Interviewer: How does a binder cover greasy side chains on a protein surface while satisfying the charged ones right beside them?

Designer: That is the problem at this site on fatty acid binding protein 7, brain, b, from Characoidei, where an acidic patch adjoins exposed isoleucines and valines. Every structure and outcome here is computed, so experiments might tell a different story.

Interviewer: The target sequence is: MDALCGSWKMVKSENVDDYLKALGHDDELRQIGNIVKPMITISQDGDTVVVKTETSVKSSESSFILGQELDHTTIDNRNCKSVVYVDEGQLVHVQKWDGNVTTITREVKDGQMIVTLTFEDAVAVCAYDRV

The starting binder, a helical miniprotein of 94 residues, is: GEEEEKQKEKARKRARKIVEIIIRFIDKIIKLKKEGKGKDNEEFIELLDELRELVDFFFDKLIKLYKKYGGDVEDAKRLKKSFKKLFEEIEEEQ

This is the structural model for those sequences.
Amino acid sequence: MDALCGSWKMVKSENVDDYLKALGHDDELRQIGNIVKPMITISQDGDTVVVKTETSVKSSESSFILGQELDHTTIDNRNCKSVVYVDEGQLVHVQKWDGNVTTITREVKDGQMIVTLTFEDAVAVCAYDRV
Amino acid sequence: GEEEEKQKEKARKRARKIVEIIIRFIDKIIKLKKEGKGKDNEEFIELLDELRELVDFFFDKLIKLYKKYGGDVEDAKRLKKSFKKLFEEIEEEQ
């Protein structure tokens, strides 16, 4: 967790369009998602993890208690049940809504934060540099 | 026919949504410019460029949509030119 704390700026993304399409988002939101390069700030105080996402279009801040499922409105406006936990140095975020499940993993690899988003057969990978 | 008219109505609704998106992004550019007036800040410039890319992209999409179903293509092109001029003025103030 310590290695993930701080501020991160997206520098590369792959297959975000496929992921957003699988989630059921329309063409306009998918185009926005393909163009924006978010800034993510992760902080931790005890078991509380705060994830702040900032884009030119929209900003979001969500607070999680590790291991506890809670109500969460995502930046792409889904109302889900979220659980966040640490597994082998990775921050794992599972979101459930309307019988669907998506998993977002965050890990530090070679000085970059690598975020992997998985839903059904769609896998998006985003690389972030520390700022 | 009925199917063709349904397609044209769907296209008009999509065009209105795209115009609303363009307007919201231009408003964000103007707001962001006011916040960063007189400053040369790399992060601020990156945000402006990102919003410009979004607006350009949606203008191009709007023009393609208008060409397909007979919307006012020349008006859309004129508005895109006006936006480019506005953005150049914003950049010159930075």

How do they meet?

Designer: The binder's first two helices form the interface. Its R14, K17 and K61 make salt bridges with the target's acidic stretch of D26, D27 and E28. Its F25, L54, F57 and F58 gather around the target's helical I32 and I35, while L47, E50 and L51 meet the target's loop residue S56.

Interviewer: Does the binder mutation E43T hurt or help binding?

Designer: It helps, by prediction. E43, in the second helix, only grazes the target's M39, and threonine makes no lasting contact. Removing a charge near a greasy residue may be useful, but the contacts don't establish that. This mutant becomes the running best.

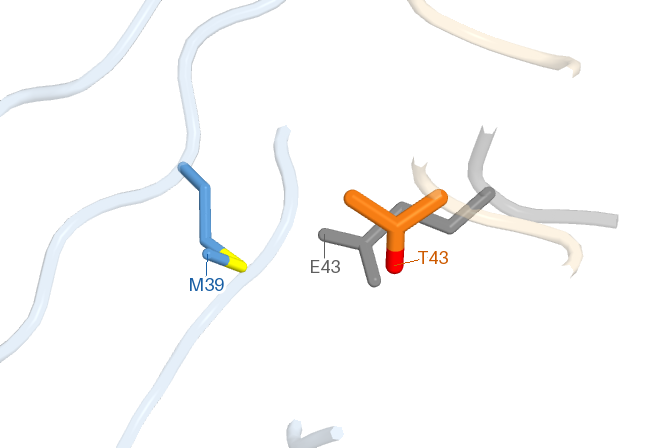
E43T near the target's M39, with the old side chain gray, the new one orange and target residues blue. These views use one predicted model apiece and draw its polar contacts as dashes; some don't hold up in repeat predictions, and the text doesn't count them.

Interviewer: Could E46R, L54R and K61M together strengthen binding?

Designer: No, predicted binding falls sharply, and the mutant has no reliable placement. In the running best, E46 only brushes the target's K9, and K61 its E28 and Q31, whereas L54 rests against I32 and I35. Forcing a charge onto those isoleucines is the likeliest problem, although three simultaneous mutations leave that unproven.

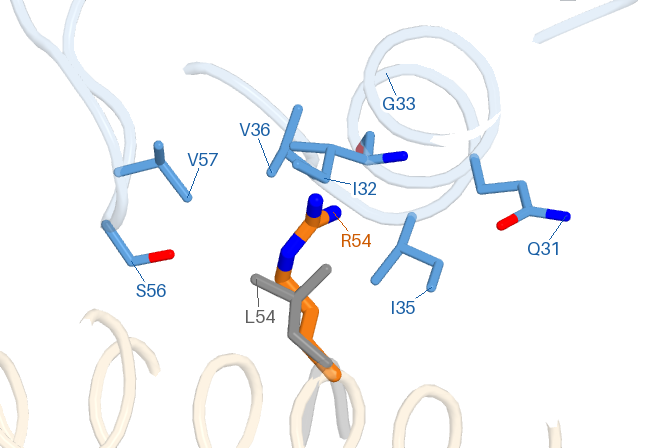
L54R laid onto the earlier design's pose, with target residues including I32 and I35.

Interviewer: After R24G, F25M and L47M, does the binder attach better?

Designer: No, about as before in the prediction, so the running best stays. Position 24 makes no steady contact either way. M25 keeps the target's I32 but loses V57, and M47 still lies against S56. Elsewhere the binder's I18 gains contact with E28, while E50 loses part of its hold on S56 and F57 leaves I35. Flexible, nonpolar methionines seem tolerable in this combination.

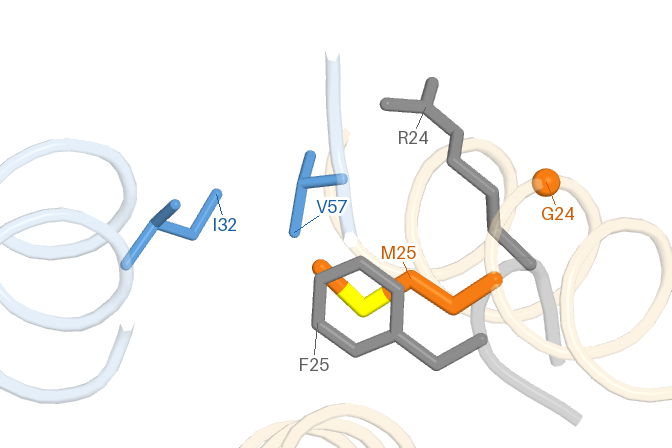
F25M and R24G with the target's I32 and V57.

Interviewer: True or false: relative to the running best, L51R with L54H favors binding.

Designer: False; it is predicted to disfavor binding heavily. These second-helix leucines cover the target's S56, I32 and I35, and without them no dependable binding arrangement emerges. Polar replacements probably cost too much to bury here.

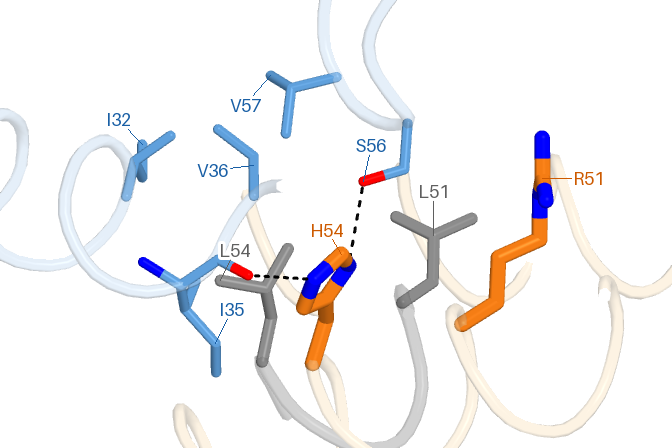
L54H and L51R with the target's I32, I35, V36, S56 and V57.

Interviewer: How does binding shift, if at all, with F25I, E46A and L51V?

Designer: The prediction shifts far downward. F25 sits against the target's I32 and V57, but isoleucine only skims S56 and V57. V51 hardly reaches S56, and position 46 remains marginal at K9. The binder's K28 loses V57 altogether, although L47 picks up T55. I infer that being nonpolar isn't enough: smaller, branched side chains may leave gaps.

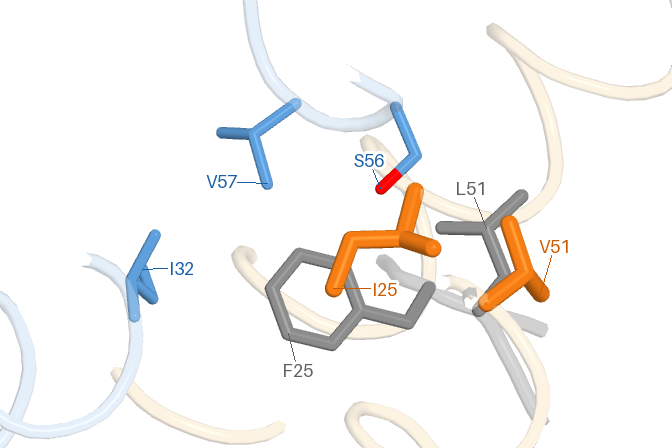
F25I and L51V with the target's I32, S56 and V57.

Interviewer: Would I18V help or hurt the interaction?

Designer: Neither, really, as modelled. Both side chains, on the first helix, just brush the target's E28, so the missing methyl group apparently matters little. The binder's K61 gains a salt bridge with E28 without any clear benefit, and the mutation isn't kept.

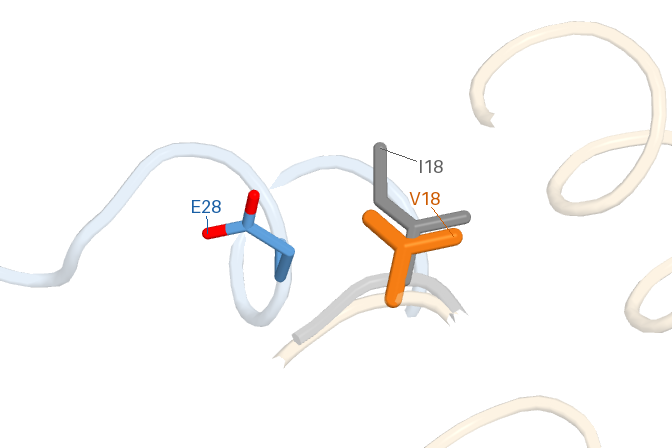
I18V beside the target's E28.

Interviewer: Do G38S and L47M together hurt or help?

Designer: They hurt predicted binding. Position 38, at the end of the first helix, has no stable contact before or after, and methionine meets the target's S56 as leucine does. The contacts don't explain the decline.

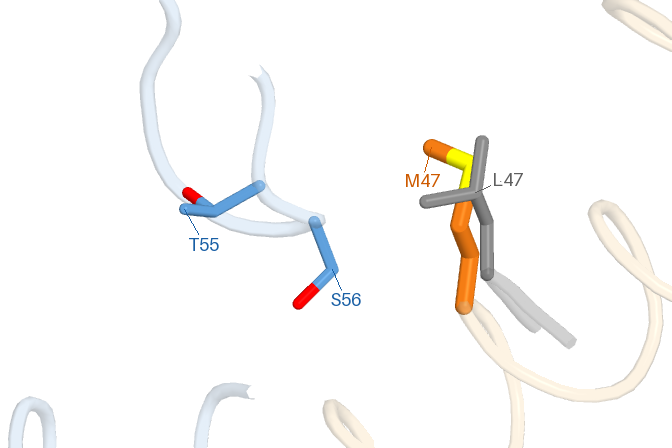
L47M with the target's T55 and S56.

Interviewer: Could L51N boost binding?

Designer: No, it is expected to reduce binding greatly, leaving the binder's placement uncertain. This single mutation isolates the leucine that sits against the target's S56. Although serine is polar, a polar partner doesn't suit it here. Alongside the arginine and valine mutants, this suggests that position 51 needs leucine's nonpolar bulk, perhaps also to brace the binder's helices.

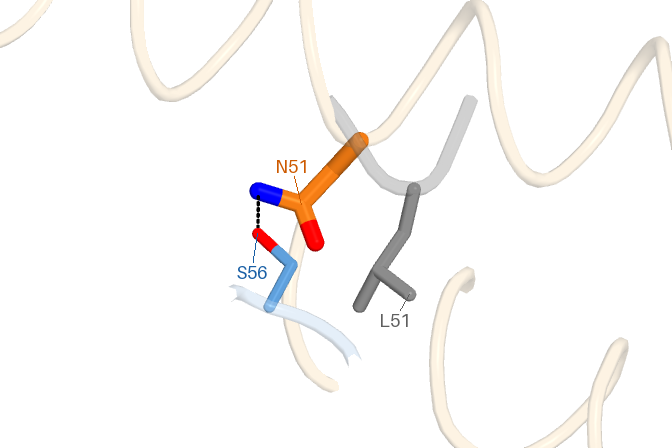
L51N beside the target's S56.

Interviewer: Does the binder attach better with I21K, F25W and F58V?

Designer: No, far less well by prediction, with no trustworthy arrangement of the complex. I21 lies along the target's E28, F25 covers I32 and V57, and F58 covers E28 and I32. Adding a charge, enlarging one ring and removing another could each disrupt this cluster, and I can't separate their effects.

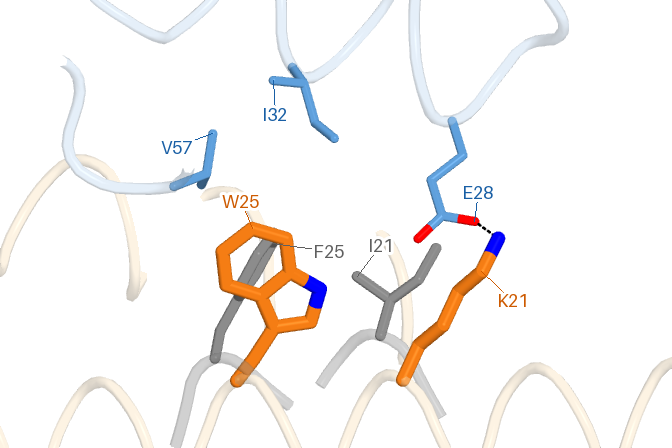
F25W and I21K with the target's E28, I32 and V57.

Interviewer: True or false: I21V favors binding.

Designer: False; it strongly disfavors predicted binding. Valine is only a methyl group smaller, yet it loses steady contact with the target's E28. The binder's R14 also loses its salt bridge to D27, and K17 loses both its bridge to D26 and its packing against E28. Isoleucine may seat the first helix so that those charges line up.

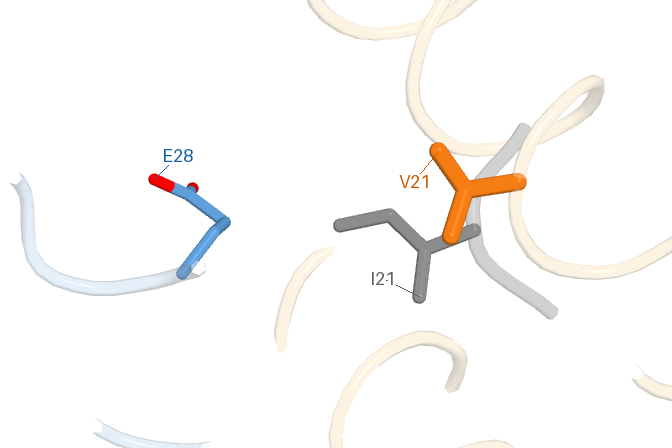
I21V beside the target's E28.

Interviewer: How does binding shift with I29L and N41K?

Designer: It shifts upward in the prediction, making this the running best. Neither position, in the first and second helices respectively, holds onto the target before or after. However, the binder's K39 gains a salt bridge with the target's E54, and L47 adds T55, while K28 loses its hydrogen bond to the V57 backbone. The benefit looks indirect, perhaps from a repositioned loop between the helices, and neither mutation can claim it alone.

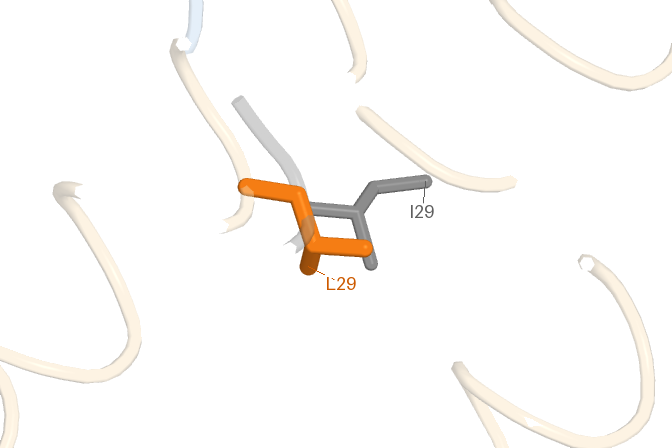
I29L, with no target residue close enough to be drawn.

Interviewer: Would R52E with K61R help or hurt?

Designer: Hurt, according to the prediction. Position 52 has no lasting target contact either way. K61 by now lies against the target's Q31 and hydrogen bonds to it, and arginine does the same. The contacts offer no explanation, though R52E does make the binder more negative, which might suit an acidic site poorly.

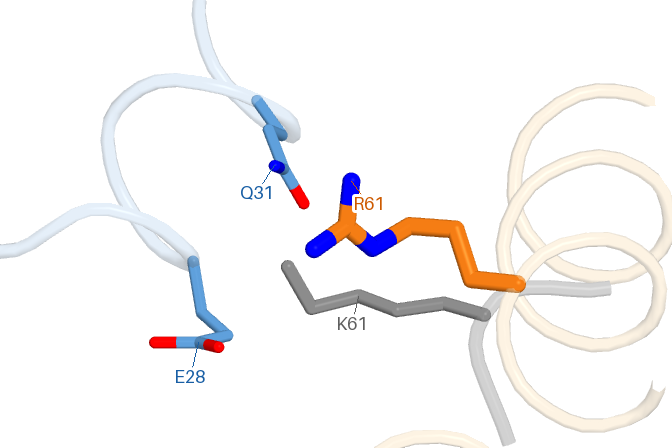
K61R with the target's E28 and Q31.

Interviewer: Do F25Q and T43L hurt or help?

Designer: They hurt predicted binding badly, and no convincing docked position remains. T43 only grazes the target's M39 in the running best, whereas F25 covers I32 and V57. I suspect glutamine, whose amide needs hydrogen bonds that those side chains can't supply, but the pairing prevents certainty.

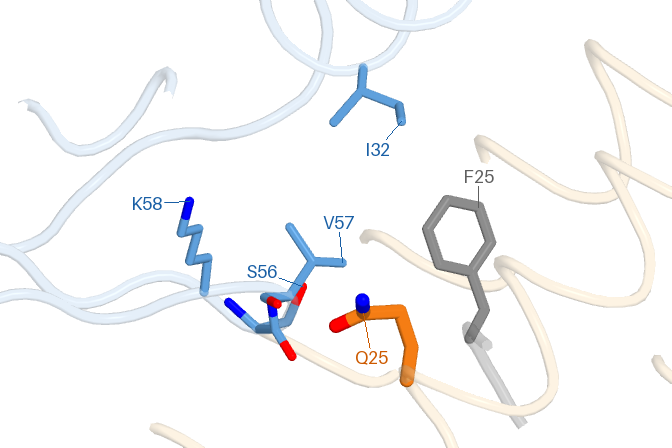
F25Q laid onto the earlier design's pose, with the target's I32, S56, V57 and K58.

Interviewer: Could I18V, K28H and G38S together boost binding?

Designer: Yes, they are predicted to, and all three enter the running best. H28, in the first helix, keeps lysine's contact with the target's V57 and restores the hydrogen bond to its backbone. Neither V18 nor S38 makes steady contact. Histidine is the plausible contributor, since its ring can both cover valine and donate a hydrogen bond, but no mutant tests it alone.

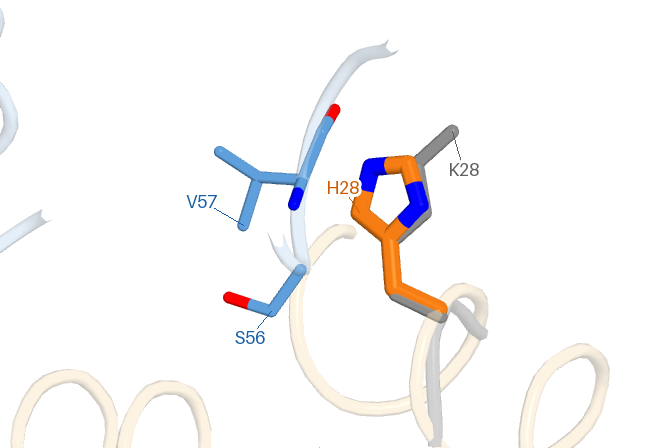
K28H with the target's S56 and V57.

Interviewer: After E88K, does the binder attach better?

Designer: No, predicted binding is about as before, so it isn't carried forward. Position 88 is in the third helix, and neither charge engages the target. The binder's K61 settles against Q31, to no evident advantage.

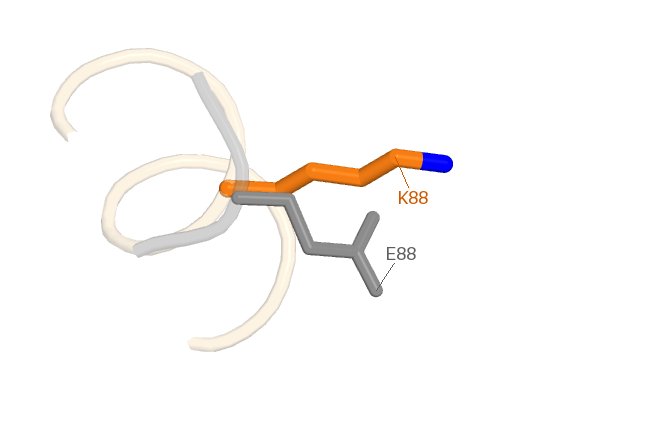
E88K, with no target residue near enough to be drawn.

Interviewer: True or false: I21L favors binding.

Designer: False; it is predicted to weaken binding, though less than valine does. Leucine still rests on the target's E28, but the binder's K61 loses its hydrogen bond to Q31. The two side chains are the same size, so isoleucine's branching pattern seems to matter too.

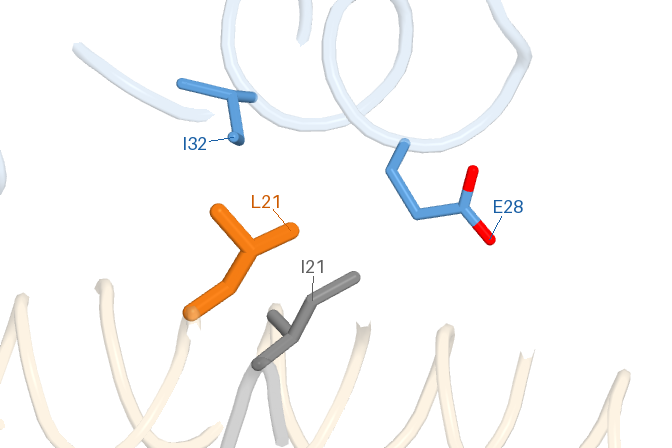
I21L with the target's E28 and I32.

Interviewer: How does binding shift with L47M by itself?

Designer: Downward, as computed. Leucine now sits firmly against the target's T55 and S56, while methionine only skims them, and the binder's K39 loses its salt bridge to E54. Leucine probably fits this loop more snugly. That agrees with the decline alongside G38S, although the level result with R24G and F25M shows that context matters.

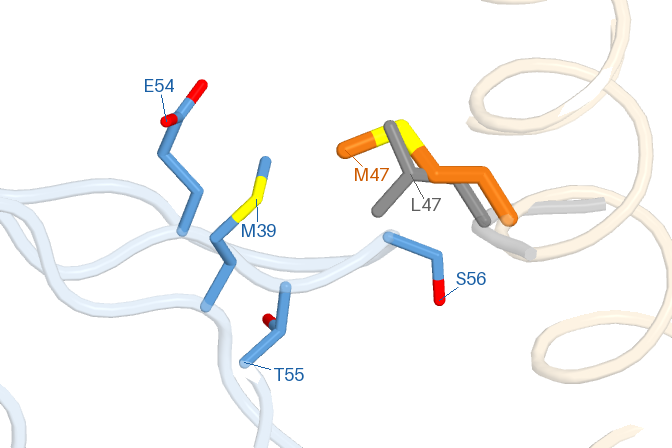
L47M with the target's M39, E54, T55 and S56.

Interviewer: Would K61E help or hurt?

Designer: It would hurt severely, by prediction, leaving no credible bound arrangement. In the running best, K61 forms a salt bridge with the target's E28 and a hydrogen bond with Q31. Glutamate puts a negative charge beside the acidic patch, so repulsion is the natural inference.

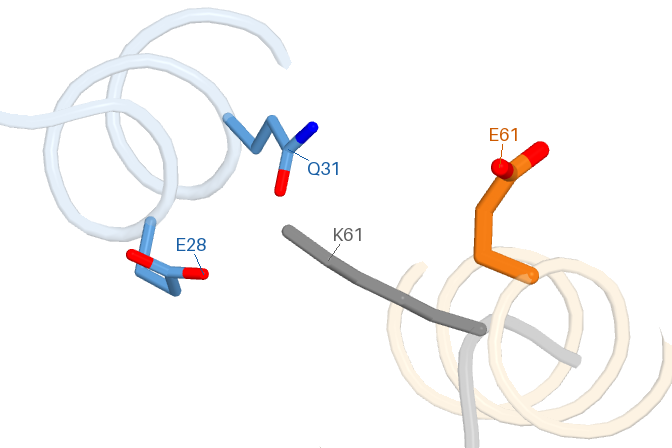
K61E laid onto the earlier design's pose, with the target's E28 and Q31.

Interviewer: Which design is best overall?

Designer: The one carrying I18V, K28H, I29L, G38S, N41K and E43T. It has a confidently modelled interface and is predicted to bind far better than the starting design.

Its sequence is: GEEEEKQKEKARKRARKVVEIIIRFIDHLIKLKKEGKSKDKETFIELLDELRELVDFFFDKLIKLYKKYGGDVEDAKRLKKSFKKLFEEIEEEQ

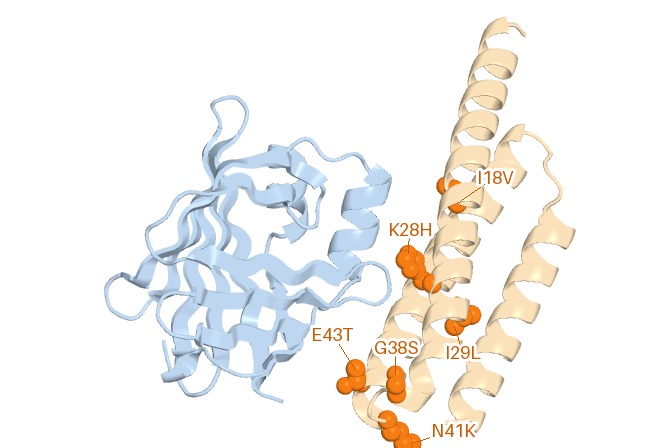
The whole final complex, with the target pale blue, the binder pale orange and side chains that differ from the start as orange spheres.

Interviewer: What does this target want from a binder?

Designer: The predictions favor a well-fitted nonpolar center with complementary charges around it. The binder's F25, L54, F57 and F58 cover the target's I32, I35 and V57, and leucines at 47 and 51 suit the loop around S56. Position 21 prefers isoleucine against E28, over either valine or leucine.

Around that center, positive R14, K17 and K61 match the target's acidic stretch, and K39 pairs with E54. H28 hydrogen bonds to the V57 backbone, and E50 to S56 and the K37 backbone, although the separate worth of these bonds is untested.

The predictions argue against shrinking the central side chains, putting polar or charged groups at 25, 51 or 54, and placing an acid at 61. The clearest evidence is at 21, 47, 51 and 61, where single mutations each lower predicted binding, so those side chains are the ones to keep first.